Substitutions in a minibinder against an AlpA family transcriptional regulator

The target was an AlpA family transcriptional regulator from Pseudomonadota, or possibly one domain of it.

Target sequence: MLSQSNLSAELERALIDRHGPMLPSRVLWKVLGYSSAAAWRQSIRRQTVPVPIFKLEGRSGYFALSRDVAQWMAQQRMTATEAADQKGGMS

Starting binder sequence: SSEKQVLINIARNIQEAYVDVARGEAEEEDGKPAPPLSPAEEREEIEQARTIFKDFLRIILRSD

All structures and effects on binding described here were predicted by computation, and none was measured.

Trial 1 changed the binder's F to I at position 56, in helix 2, and scored level with the starting design, which remained the incumbent. The phenylalanine had rested against target L11, A14 and L15. Isoleucine kept L11 and reached target M73, but gave up A14 and L15. Elsewhere, binder I52 lost contact with target L15, while binder S63 gained a hydrogen bond to target R77. This nonpolar patch did not appear to require an aromatic ring.

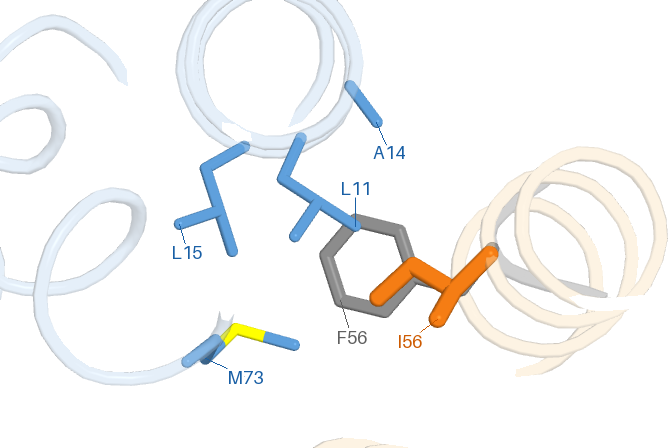
F to I at position 56 beside target L11, A14, L15 and M73, with the old side chain in gray, the new one in orange and target residues in blue. Only one of the repeated predictions is pictured each time, with dashes for its possible hydrogen bonds; the text follows the consensus of the predictions, so the two can differ.

Trial 2, D to Y at position 20 in helix 1, scored below the incumbent. The aspartate had formed a salt bridge with target K30, which a neutral tyrosine cannot supply. The variant could not be placed reliably on the target, so loss of the charge pair was only a plausible explanation.

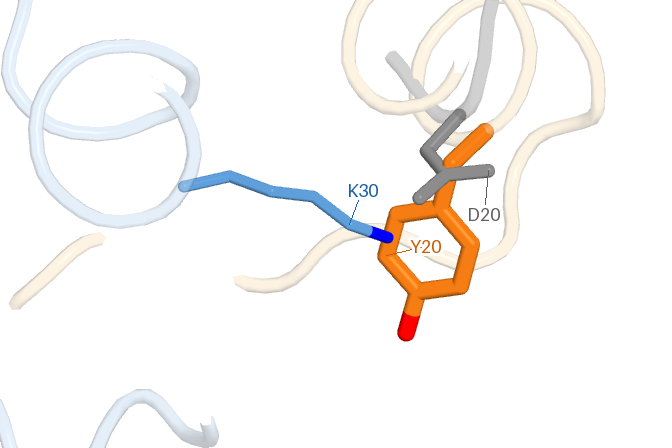
D to Y at position 20 near target K30, with the variant laid onto the earlier design's pose.

Trial 3 combined D to E at position 20 with F to Y at position 56, and the pair scored below the incumbent. No dependable complex emerged to show what became of the salt bridge to target K30 or the packing against target L11, A14 and L15. Glutamate kept the charge on a longer side chain, while tyrosine added a hydroxyl at a nonpolar patch. Either substitution, or both, could have been responsible.

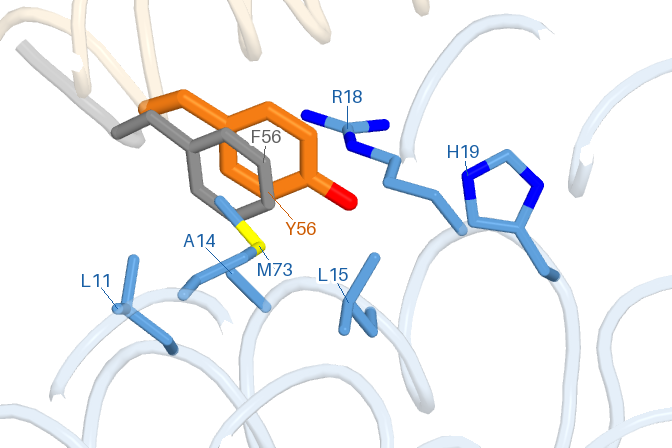
F to Y at position 56, with target L11, A14, L15, R18, H19 and M73.

In trial 4, I to Y at position 59 put the design below the incumbent. This helix 2 isoleucine had lain against target E10 and L11. The larger, more polar tyrosine may have fitted poorly against that target helix, but the predicted arrangement was too uncertain to tell.

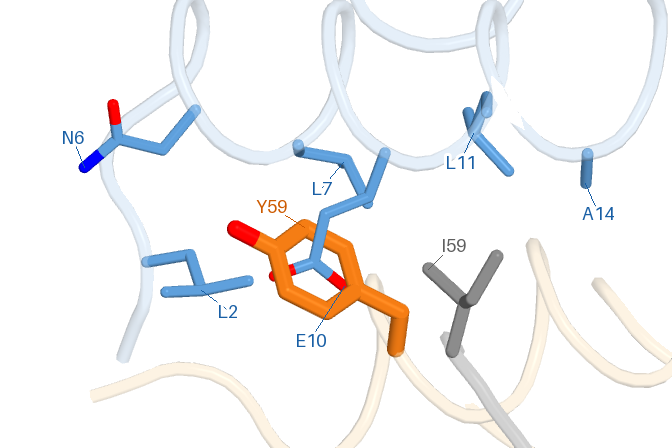
I to Y at position 59, overlaid on the earlier design's pose, with target L2, N6, L7, E10, L11 and A14.

Trial 5 substituted V to D at position 21 in helix 1 and scored about the same as the incumbent, so it was not kept. Valine had touched target R26 and V27. Aspartate preserved both contacts and added a salt bridge to R26. The cost of drawing a carboxylate partly out of water may have cancelled the benefit of the charge pair.

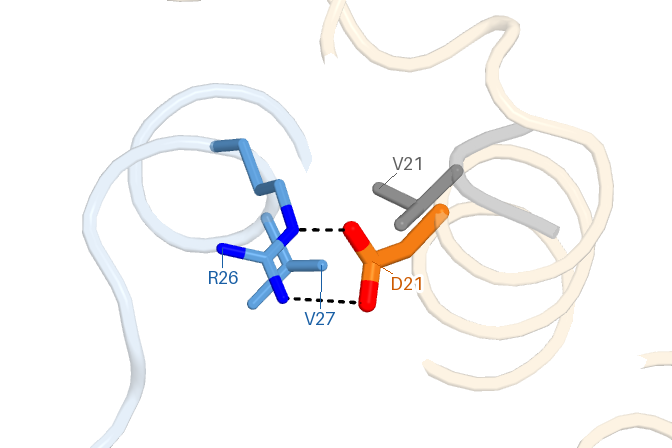
V to D at position 21, next to target R26 and V27.

Trial 6, D to M at position 55, came in below the incumbent. From helix 2, the aspartate had made a salt bridge with target R18. Methionine removed the charge, and the variant had no well-defined placement. As at binder position 20, the result suggested that an acid facing a basic target residue was worth retaining.

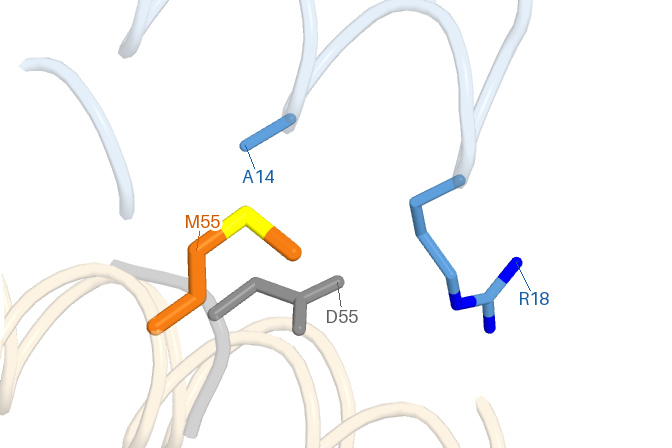
D to M at position 55, with target A14 and R18.

With A to S at position 26, trial 7 scored on a par with the incumbent, which stayed in place. The alanine, in the loop between the binder's helices, had only grazed target R26, and serine was similarly marginal against target R26 and K30. Nearby, binder E29 gained a hydrogen bond to target W40 and stopped packing against target Y62. Exchanging small side chains at the edge of the interface seemed to matter little.

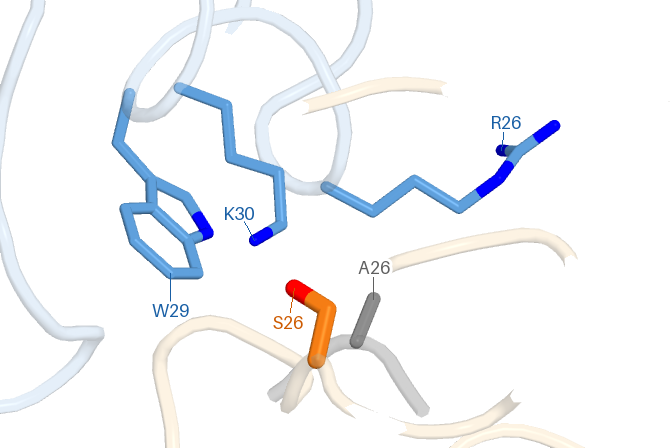
A to S at binder position 26, with target R26, W29 and K30.

Trial 8 changed A to W at position 17 and scored below the incumbent. The helix 1 alanine had sat against target V27 and K30. Where a methyl group already reaches the target, there may be little room for an indole ring. Crowding remained an inference, because the prediction did not settle on a trustworthy complex.

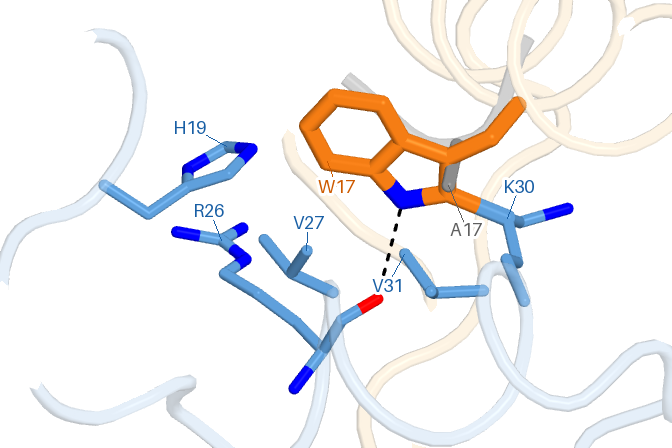
A to W at position 17, among target H19, R26, V27, K30 and V31.

Trial 9, I to T at position 52 in helix 2, scored far above the incumbent and replaced it. Isoleucine had packed against target A14, L15, R18 and H19. Threonine retained only R18 and H19, but formed a hydrogen bond to the histidine. In the loop, binder E29 gained contact with target S25 and a hydrogen bond to target W40, while losing its packing against target Y62. Threonine is branched like isoleucine but is smaller and carries a hydroxyl. Giving the histidine a polar partner was probably worth more than the lost nonpolar contact, though the loop changes may also have contributed.

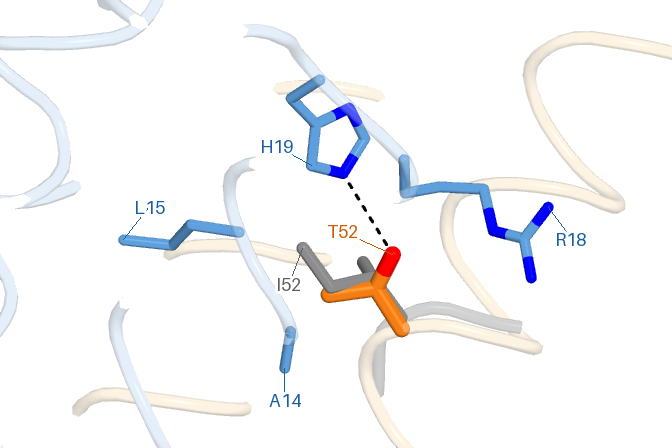
I to T at position 52, with target A14, L15, R18 and H19.

Trial 10 added E to D at position 28 and T to Q at position 51 to the T52 design. The result scored far above the incumbent, and both substitutions were carried forward. In the loop, binder E28 had simply leaned on target R26, whereas D28 formed a salt bridge with it and a hydrogen bond to target S60. In helix 2, Q51 lay against target R18, as threonine had.

Other contacts shifted too. Binder N13 met target K30, binder A26 settled against target R26, and binder E29 reached target I44, while packing was lost between binder E27 and target A37 and between binder E29 and target S25. The shorter acid may have positioned its charge better, but neither substitution was tried alone, so the gain belonged to the pair.

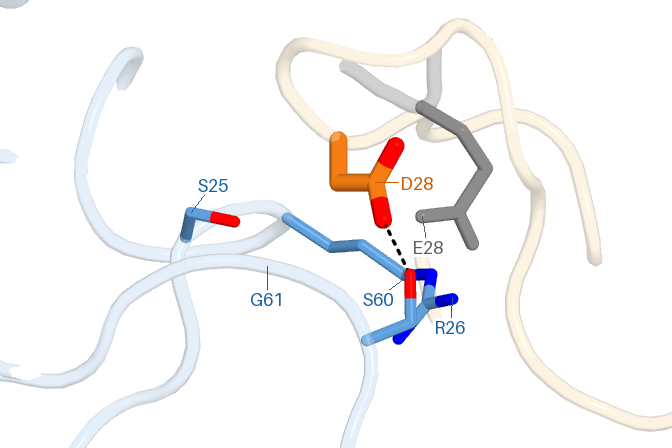
E to D at position 28, with target S25, R26, S60 and G61.

Trial 11 changed A to R at position 26 and fell far below the incumbent. The binder's alanine had by now been in contact with target R26, so the substitution would have brought two positive charges together, close to the salt bridge made by binder D28. Repulsion was a reasonable guess, although there was no reliable structure to check it against.

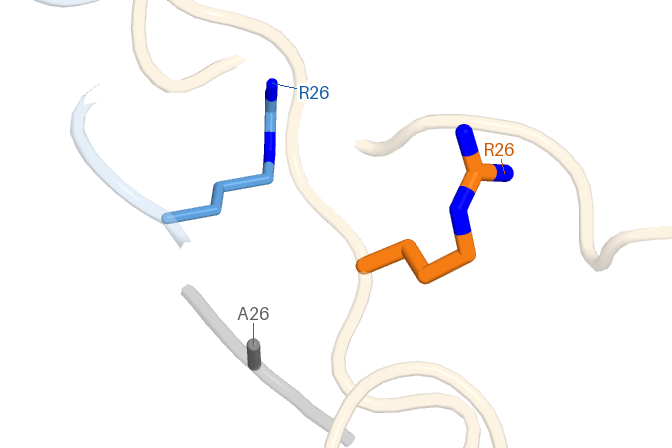
A to R at binder position 26 near target R26, with the variant superimposed on the earlier design's pose.

Trial 12, A to M at the same position, scored level with the incumbent and was set aside. Methionine kept the contact with target R26 and extended to target W29 and K30. Meanwhile, binder N13 lost target K30, and binder F56 lost a contact it had acquired with target M73. These gains and losses may have balanced. Tolerance of a long neutral side chain also suggested that arginine's charge, more than its length, had been the difficulty.

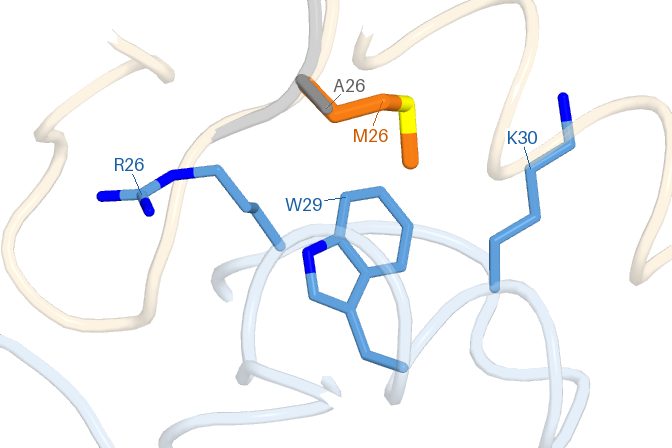
A to M at binder position 26, alongside target R26, W29 and K30.

In trial 13, D to Y at position 28 scored below the incumbent. Tyrosine still lay against target R26 and hydrogen-bonded to it, but the salt bridge and the hydrogen bond to target S60 were gone. Binder E29 also lost contact with target I44. This site appeared to prefer a compact acid able to engage both the arginine and the serine.

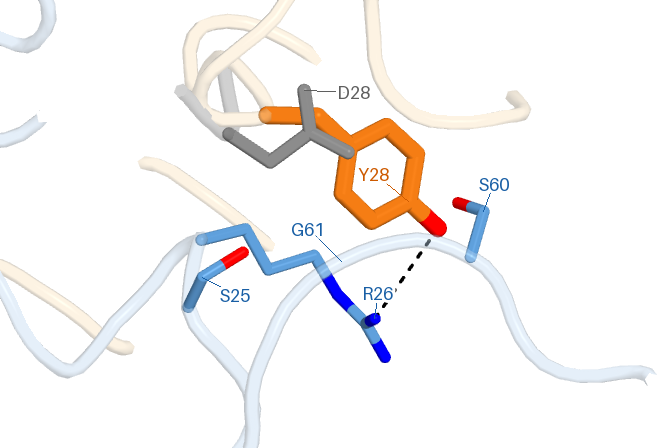
D to Y at position 28, with target S25, R26, S60 and G61.

Trial 14 substituted K to E at position 32 and roughly tied with the incumbent, so lysine stayed. Both versions of this loop residue hydrogen-bonded to target R26 through the binder's backbone. Since that contact did not use the side chain, reversing the charge presumably had little to disturb.

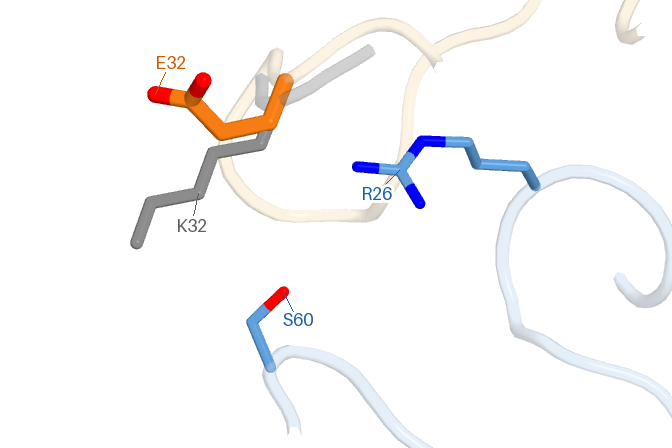
K to E at position 32, near target R26 and S60.

Trial 15 paired I to F at position 14 with E to F at position 29, and scored far below the incumbent. In helix 1, I14 had packed against target V31 and M73. F14 kept V31, left M73 and reached target L15, H19 and L23. In the loop, E29 had hydrogen-bonded to target S25, W40 and the backbone of Y62. F29 could make none of those bonds, although it lay against target R41, I44, G61 and Y62 and its backbone bonded to R41.

The rest of the loop loosened as well. Binder A26 lost target R26, and the backbones of binder E27 and K32 lost their hydrogen bonds to target W29 and R26, respectively. New contacts from binder V6 to target A80 and from binder S63 to target R77 did not compensate. Disruption of the loop's polar network was a plausible cause, but it could not be separated from the added bulk at position 14.

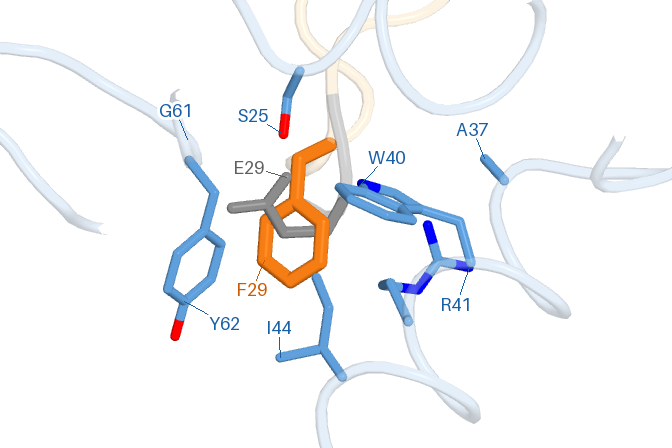
E to F at position 29, with target S25, A37, W40, R41, I44, G61 and Y62.

Trial 16, D to S at position 64, scored much like the incumbent and was not retained. The binder's terminal aspartate had only brushed target M1, and serine had no consistent partner. There seemed to be little interaction here to lose.

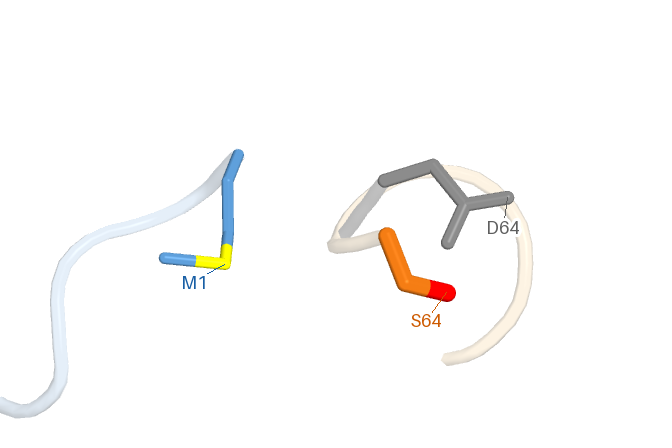
D to S at position 64, with target M1.

Trial 17 changed F to M at position 56, scored above the incumbent and took its place. Methionine touched the same target residues as phenylalanine: L11, A14, L15 and M73. In addition, binder E3 came to pack against target T81, and binder I14 against target L15. A flexible, unbranched side chain may have followed this nonpolar surface better than a rigid ring. Isoleucine, tried in the starting design, had covered only part of the patch and brought no gain.

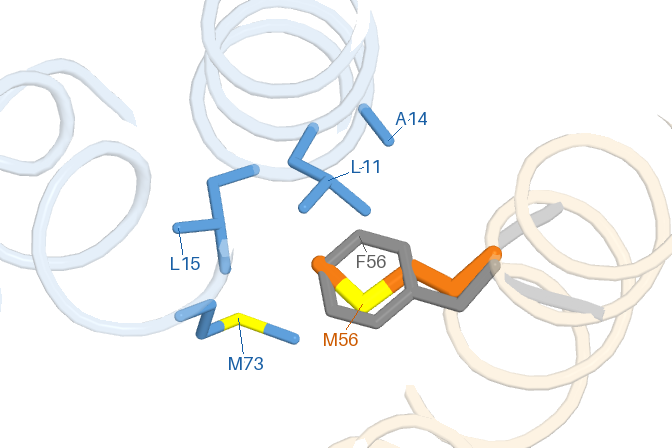
F to M at position 56, with target L11, A14, L15 and M73.

In trial 18, R to E at position 62 scored about even with the incumbent, which was kept. The arginine, at the end of helix 2, had formed a salt bridge with target E10, whereas glutamate found no lasting contact. Packing was also lost between binder E3 and target T81 and between binder V21 and target V27. The contacts did not explain why these losses cost so little.

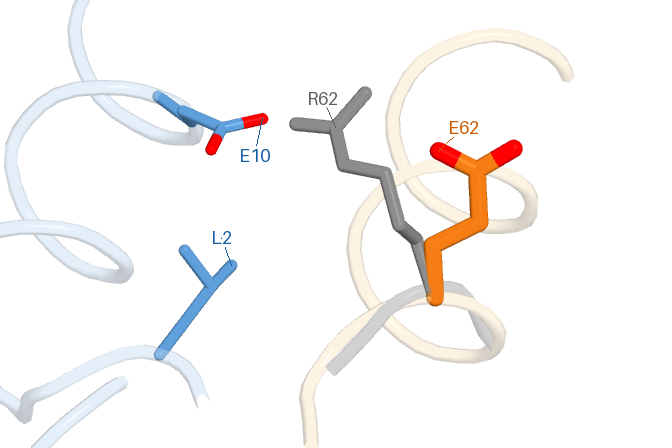
R to E at position 62, with target L2 and E10.

The best design in the series was that of trial 17, which scored far above the start and had a confidently predicted interface. It carried E to D at position 28, T to Q at position 51, I to T at position 52 and F to M at position 56.

Final binder sequence: SSEKQVLINIARNIQEAYVDVARGEAEDEDGKPAPPLSPAEEREEIEQARQTFKDMLRIILRSD

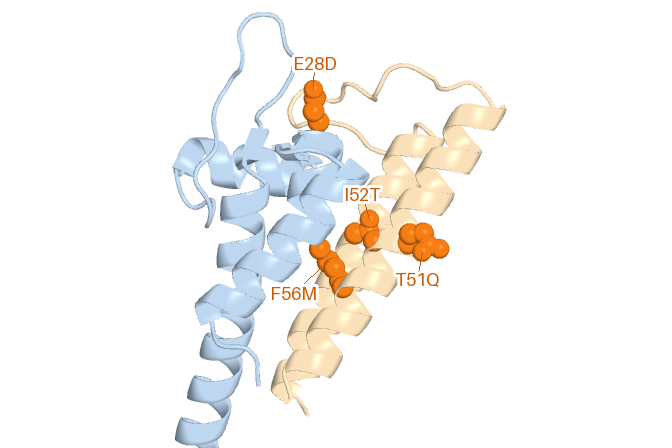
The whole final complex, with the target in pale blue, the binder in pale orange and the side chains that differ from the start as orange spheres.

Against this target, the predictions favored two helices with nonpolar faces, joined by an acidic loop. On helix 1, binder L7, I10 and I14 covered the surface around target M73, while binder A17, Y18 and V21 gathered around target V27. On helix 2, binder M56 and I59 covered the area around target L11. Methionine was the preferred residue among those tried at position 56, and alanine at 17 and isoleucine at 59 each did better than a large aromatic.

Where the target was polar, the predictions favored matching partners: a small hydroxyl side chain at binder position 52 for target H19, and aspartates at binder positions 20, 28 and 55 for target K30, R26 and R18, respectively. The best design also held glutamate at 29, bonded to target S25, W40 and the Y62 backbone, and glutamine at 51 against target R18, though neither position was varied alone. Not every salt bridge mattered, since adding one at binder position 21 or removing one at 62 made little difference, as did the substitutions at 32 and 64. For predicted binding, the changes to avoid in the binder were neutral replacements for the aspartates at 20, 28 and 55, bulky rings at 17 or 59, arginine at 26, glutamate at 20 together with tyrosine at 56, and phenylalanines at 14 and 29 together.